Side-chain replacements in a nanobody against ATP23

The target was the mitochondrial inner membrane protease ATP23 from Petrosaviidae.

Target sequence: MAEEDSVPIHRDFSASTGVETSNPHVGMSQDECVDRIRKSLKHPTVRFLREHMEKAGCPVWPRLLTAANCADQGSAGGYASRQGVTICCNHMTIQDEINQVVIHELIHAYDDCRAKNLDWKNCAHHACSEIRANHLSGDCHYKRELLRGFMKIRGHEQECVKRRALKSVRNNPYCSDAAAKDAIEAVWDICYNDTHPFDRAP

Starting nanobody, numbered sequentially along the chain: QVQLVESGGGLVRPGGSLRLSCAASGSISRFYSMGWYRQAPGKQRELVARITSSGSTKYADSVKGRFTISRDNAKNAVYLQMNSLKPEDTAVYYCNAIPKDLFEGEYWGQGTQVTVSS

Structure prediction before any mutation:
Amino acid sequence: MAEEDSVPIHRDFSASTGVETSNPHVGMSQDECVDRIRKSLKHPTVRFLREHMEKAGCPVWPRLLTAANCADQGSAGGYASRQGVTICCNHMTIQDEINQVVIHELIHAYDDCRAKNLDWKNCAHHACSEIRANHLSGDCHYKRELLRGFMKIRGHEQECVKRRALKSVRNNPYCSDAAAKDAIEAVWDICYNDTHPFDRAP
Amino acid sequence: QVQLVESGGGLVRPGGSLRLSCAASGSISRFYSMGWYRQAPGKQRELVARITSSGSTKYADSVKGRFTISRDNAKNAVYLQMNSLKPEDTAVYYCNAIPKDLFEGEYWGQGTQVTVSS
């Protein structure tokens, strides 16, 4: 059975735009997508994450990083525990989008590996990994906010990370809206400041 | 680890034909694509032909209409039928495979010599 049919609940929106993916019927071919993902594997941040996953005892799973045409919604990719990362080729158009999604999903994989009792049904656990993934992938970097207009003075990155993490946790079928909000607030200080394996957010 | 073993190379006169085979040590269903590259002395390695698991093909302009790539999932092999061979087709031909799990990188065979000479 194809990975697309069995990809579970941790689907993520495009990291580089701050919205749901690019136009769902306008993306890149699977051939182009494969080439761009292979380029992402040479990215220094991706190499660093892979090294630290190995140091933490996290063997690369079969099908850990695969390319797919994702049929609905327009999600950019997803992570499924014990199945790996899927990149949705038909919902992305540029290299930067693929780099950010690969990094984002690999943070989930790293968290899943290093945390002994991580339970993706638990709203607080899911929230923590989403805060980290949005913070460490660069999805909320000031450069993209500047291109949209001048920035708010303080807290723009924290607001972006909080917003995107909440959006993801609300899609968890085991989390009510109230539980998702409570989880984000409860773990915020710990998880936003946890930049492992990095010394600081890239 | 997957091993790729090429066969079918040799010496042939211009206008002749050869059929290259690439046998994989395991199931080729695990590959996104397999293909043939070639390298002539003093030149860079270049794509000749590629075929995906869904059957889509791509050819270098210099071989279109003369070469045909095919795959046989039951035999775990990929073939390159080379017709109307020219002296400029002389090169070492390499089999390449890209796994569906992109973290594995890619696999290369050891190469088989094709010489087209009068």

All structures and binding effects described here were computed, and none was measured.

The first step was S33R in the binder's CDR1, and given this replacement, the model expected improved binding. Serine had made no lasting contact. Arginine formed salt bridges with target D31 and D35 and a hydrogen bond to the D31 backbone. Reaching these acidic helix residues with a long, positive side chain apparently outweighed the repulsion from target R38 nearby. This design became the template, the best so far and the basis for further replacements.

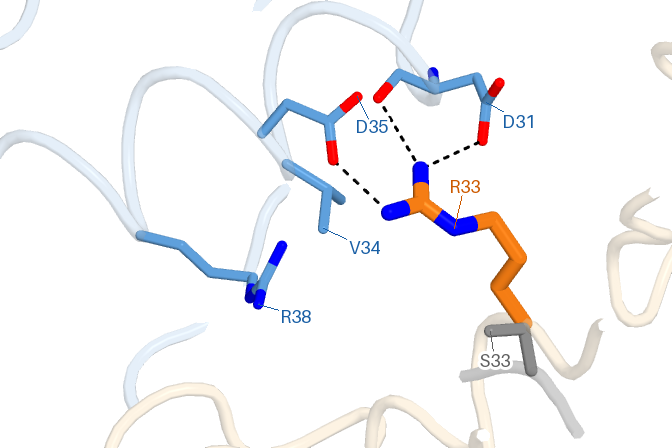
Binder S33R beside target D31, D35 and R38, with the old side chain gray, the new one orange and target residues blue. In every panel, a dashed line is a polar contact in that particular model; only those that persist from model to model count as bonds in the text.

What F103I in CDR3 produced was tighter predicted binding. Phenylalanine had rested against target L41, R50 and L65. Isoleucine gave up L41, kept the others, and added packing against target L64 and a backbone hydrogen bond to target R50. The smaller, branched side chain may have let the loop settle better, although binder K100 now lay near the like-charged target R63. F103I joined the template.

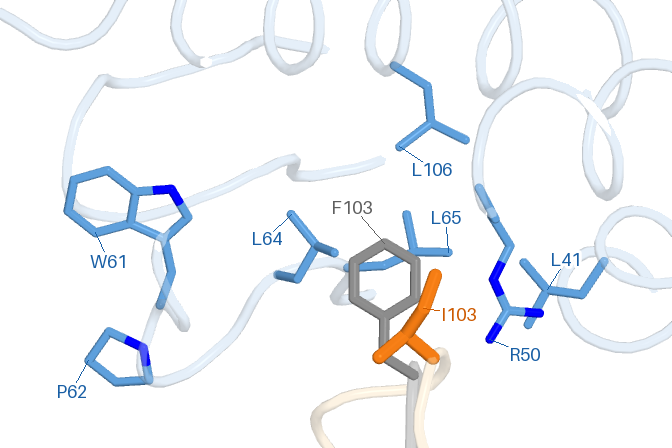
Binder F103I among target L41, R50, L64 and L65.

Next came L102P in CDR3, and relative to the template, predicted binding deteriorated sharply. Leucine had packed against target V34, I37 and L65, while its backbone hydrogen-bonded to that of L65. The proline variant could not be placed reliably, so its contacts were unknown. Proline lacks both an amide hydrogen and leucine's reach, so it may have disrupted backbone pairing and packing together. L102 stayed.

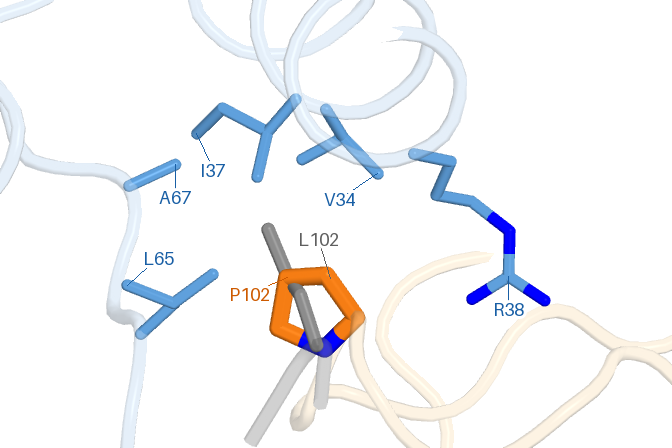
Binder L102P with target V34, I37 and L65.

In the R33Y mutant, modelled binding was greatly diminished. Tyrosine hydrogen-bonded to target D35 but could not reproduce arginine's salt bridges with D31 and D35. Neighbouring binder Y32 also lost some of its hold on target D31 and engaged target A67. Since neutral serine had also done worse than arginine, positive charge probably mattered here, and R33 was retained.

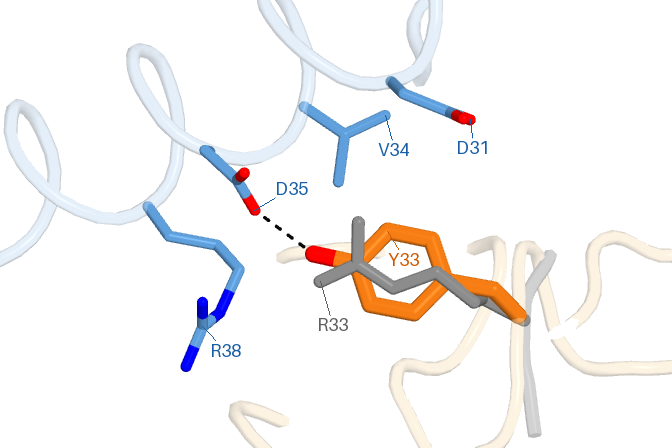
Binder R33Y with target D31, D35 and R38.

Against the target, the Y32R form of CDR1 was predicted to perform far worse than the template. Tyrosine had lain against target Q30, D31 and V34 and hydrogen-bonded to the side chain and backbone of D31. No dependable arrangement emerged for the arginine variant. Despite the acidic surroundings, this position perhaps needed a flat ring more than a charge. The template kept Y32.

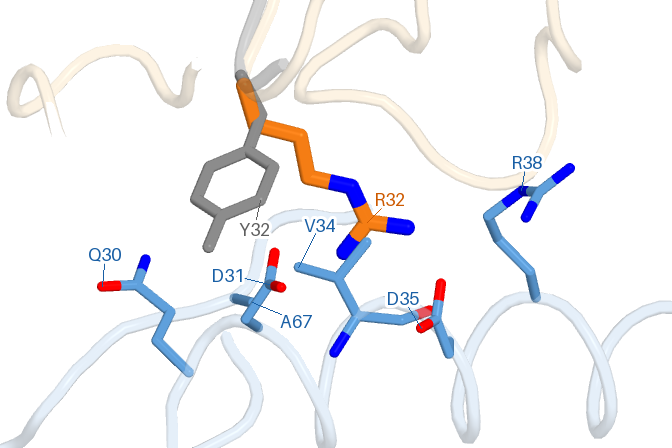
Binder Y32R, laid onto the earlier design's pose, with target Q30, D31, V34 and D35.

When I103L was put into the binder, predicted affinity fell. Leucine touched target L41 and L65 but lacked isoleucine's contacts with target R50 and L64, including the backbone hydrogen bond. Binder L102 also lost its packing against target V34. Because leucine and isoleucine are isomers, the difference pointed to shape, with branching near the backbone seemingly the better fit. I103 remained.

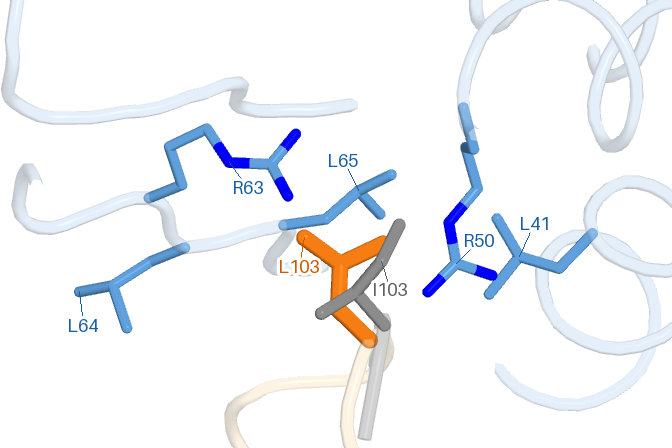
Binder I103L among target L41, R50, L64 and L65.

Given R50M in the binder's CDR2, the model expected much weaker binding. The binder's arginine had formed salt bridges with target D31 and D35, whereas methionine only grazed D31. Methionine is long and flexible but uncharged, so the result again suggested that this acidic patch favored positive partners. The replacement was dropped.

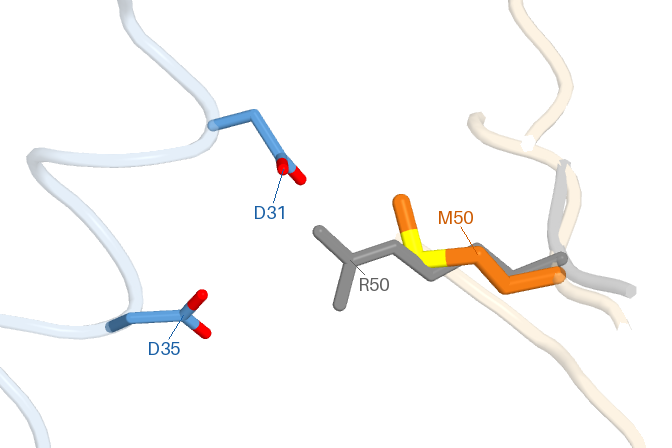
Binder R50M with target D31 and D35.

The T52N replacement in CDR2 produced tighter computed binding. Threonine had scarcely reached target D31, while asparagine hydrogen-bonded to it, plausibly because its amide carries a donor farther from the backbone. Binder R50 lost its salt bridge with that same aspartate, so the gain came with a trade between neighbours. T52N was carried forward.

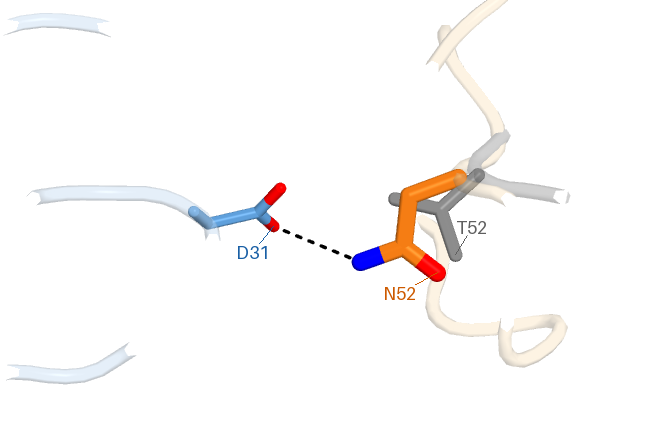
Binder T52N beside target D31.

With D101V in CDR3, predicted binding deteriorated greatly relative to the template. Aspartate had packed against target R63 and hydrogen-bonded to the backbone of target L64 and L65. Valine merely leaned on L64, while binder K100 lost its packing against target R63, and binder I103 against target L64. Aspartate's polar contacts had probably positioned this whole stretch of the loop, and D101 was kept.

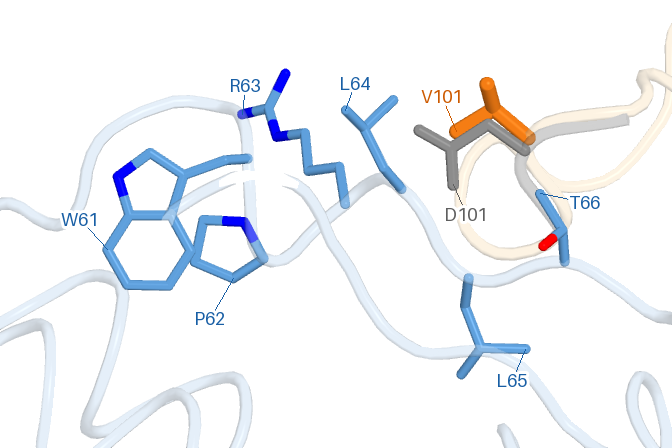
Binder D101V with target R63, L64 and L65.

In the CDR2 mutant S56N, modelled binding was roughly preserved. Serine had only brushed target D31, and asparagine made no persistent contact, so there seemed to be little to lose or gain. The template did not change.

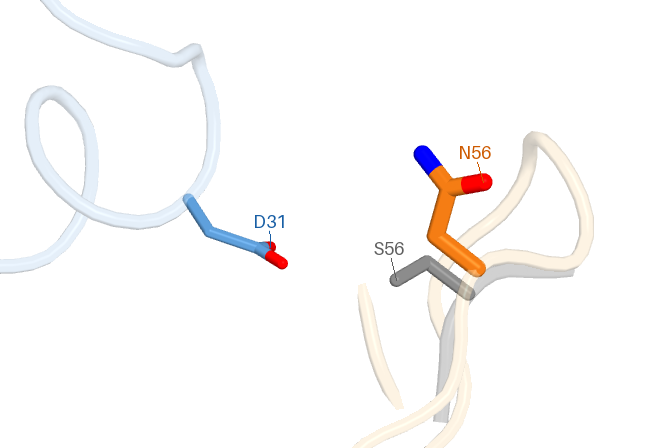
Binder S56N with target D31.

The I103F form, which restored the starting residue, performed worse than the template in the prediction. The ring spread across target L41, R50, R63, L64, L65 and L106, but the backbone hydrogen bond to target R50 disappeared. Binder K100 and D101 also lost their packing against target R63, and D101 its bond to the target L64 backbone. Broader contact at this position apparently came at its neighbours' expense, so isoleucine stayed.

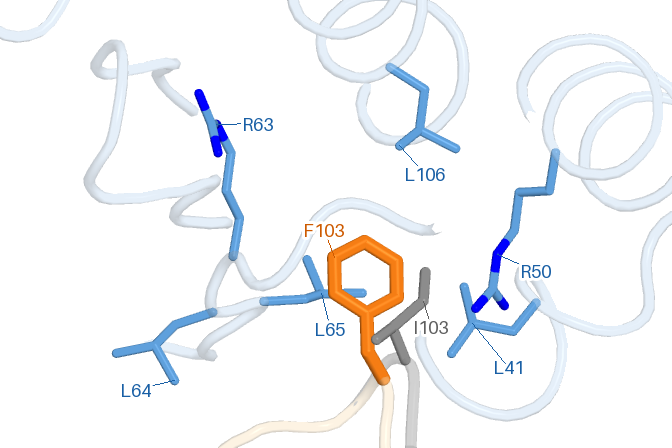
Binder I103F among target L41, R50, R63, L64, L65 and L106.

When S53W was introduced into CDR2, computed affinity fell. Neither serine nor tryptophan touched the target consistently, so the contacts did not explain the loss. The template kept S53.

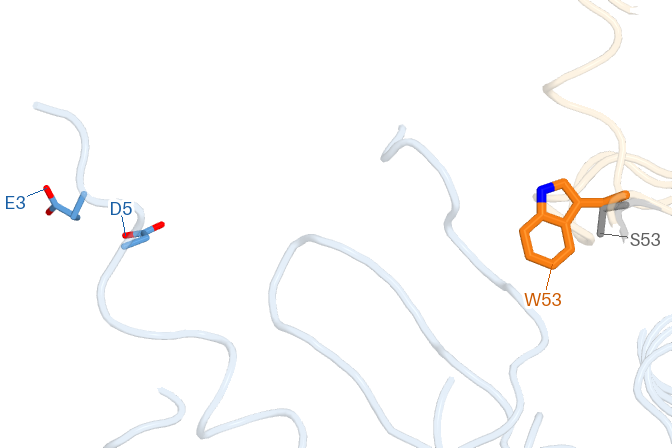
Binder S53W with target E3 and D5.

Given Y32F, the model expected essentially unaltered binding. Without the hydroxyl group, the residue no longer hydrogen-bonded to target D31, yet its ring still lay against target Q30, D31 and V34. This suggested that packing supplied most of tyrosine's contribution. With no clear gain, Y32F was not adopted.

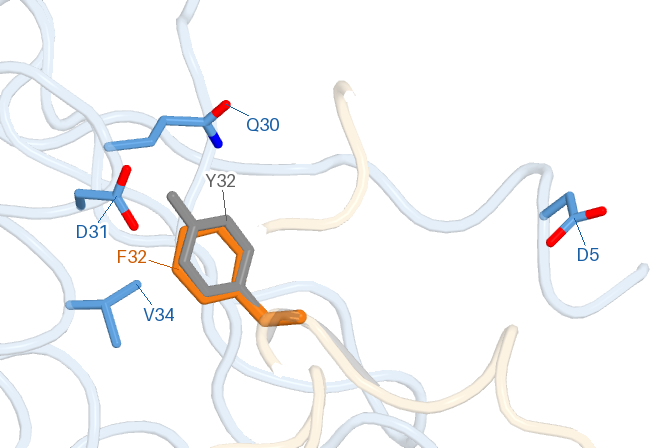
Binder Y32F with target Q30, D31 and V34.

What Y32W produced was about the same predicted binding as the template. Tryptophan kept tyrosine's packing partners and a hydrogen bond to target D31, lost the bond to that residue's backbone, and also reached target D5. The position seemed to accept aromatic rings of different sizes, and tyrosine remained.

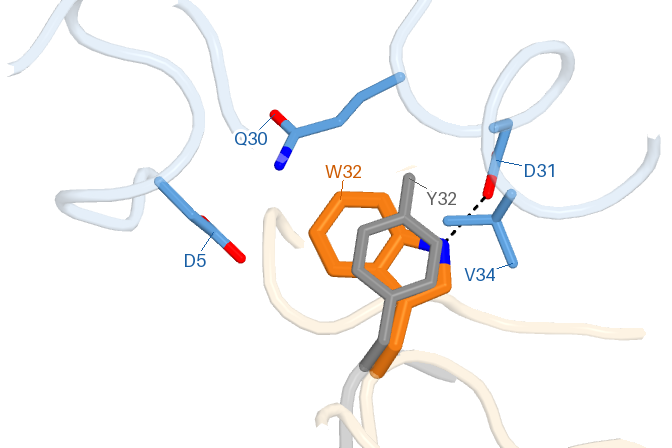
Binder Y32W with target D5, Q30, D31 and V34.

For N52Y in CDR2, predicted binding deteriorated severely relative to the template. Asparagine had hydrogen-bonded to target D31, but the tyrosine variant gave no trustworthy complex to inspect. As the smaller threonine and asparagine had both been accommodated, crowding was a possible cause. N52 was retained.

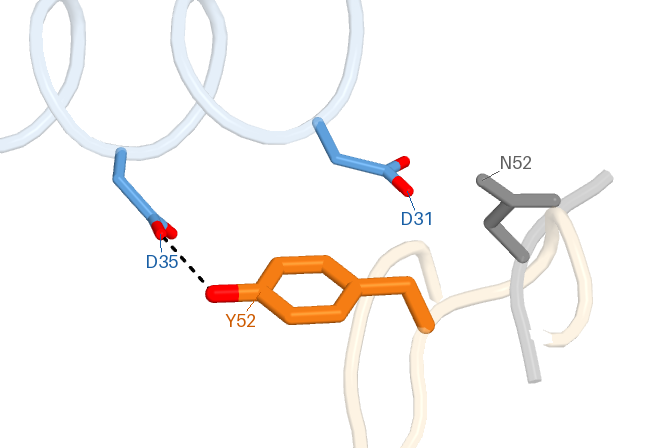
Binder N52Y with target D31 and D35.

The best design overall was S33R/T52N/F103I, which had a confidently modelled interface and was predicted to bind far better than the starting nanobody.

Final sequence: QVQLVESGGGLVRPGGSLRLSCAASGSISRFYRMGWYRQAPGKQRELVARINSSGSTKYADSVKGRFTISRDNAKNAVYLQMNSLKPEDTAVYYCNAIPKDLIEGEYWGQGTQVTVSS

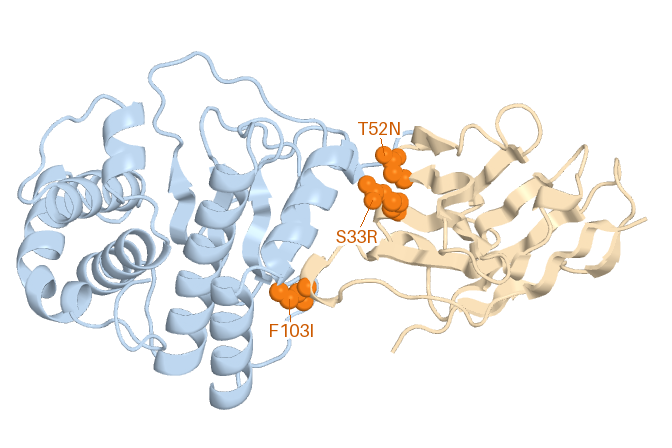
The whole final complex, with the target pale blue, the binder pale orange and the side chains changed by S33R/T52N/F103I as orange spheres.

At the target helix bearing D31 and D35, the predictions favored positive charge and compact hydrogen-bond donors: arginine at binder position 33 and asparagine at 52. They also favored arginine over methionine at binder position 50, although that comparison preceded T52N and the loss of its bridge to target D31. Binder position 32 called for an aromatic ring against target Q30, D31 and V34, with tyrosine, phenylalanine and tryptophan serving about equally.

Along target R63 to L65, the predictions favored a CDR3 that combined hydrogen bonds to the target backbone with well-fitted hydrophobic side chains: aspartate at binder position 101, leucine at 102 and isoleucine at 103. Binder I98 and E106 also contacted target R38, and binder K100 packed against target R63, but these positions were never varied. The binder residues to avoid were arginine at 32, tyrosine at 33 or 52, tryptophan at 53, valine at 101 and proline at 102, along with leucine or phenylalanine at 103, where shape appeared to matter more than breadth of contact.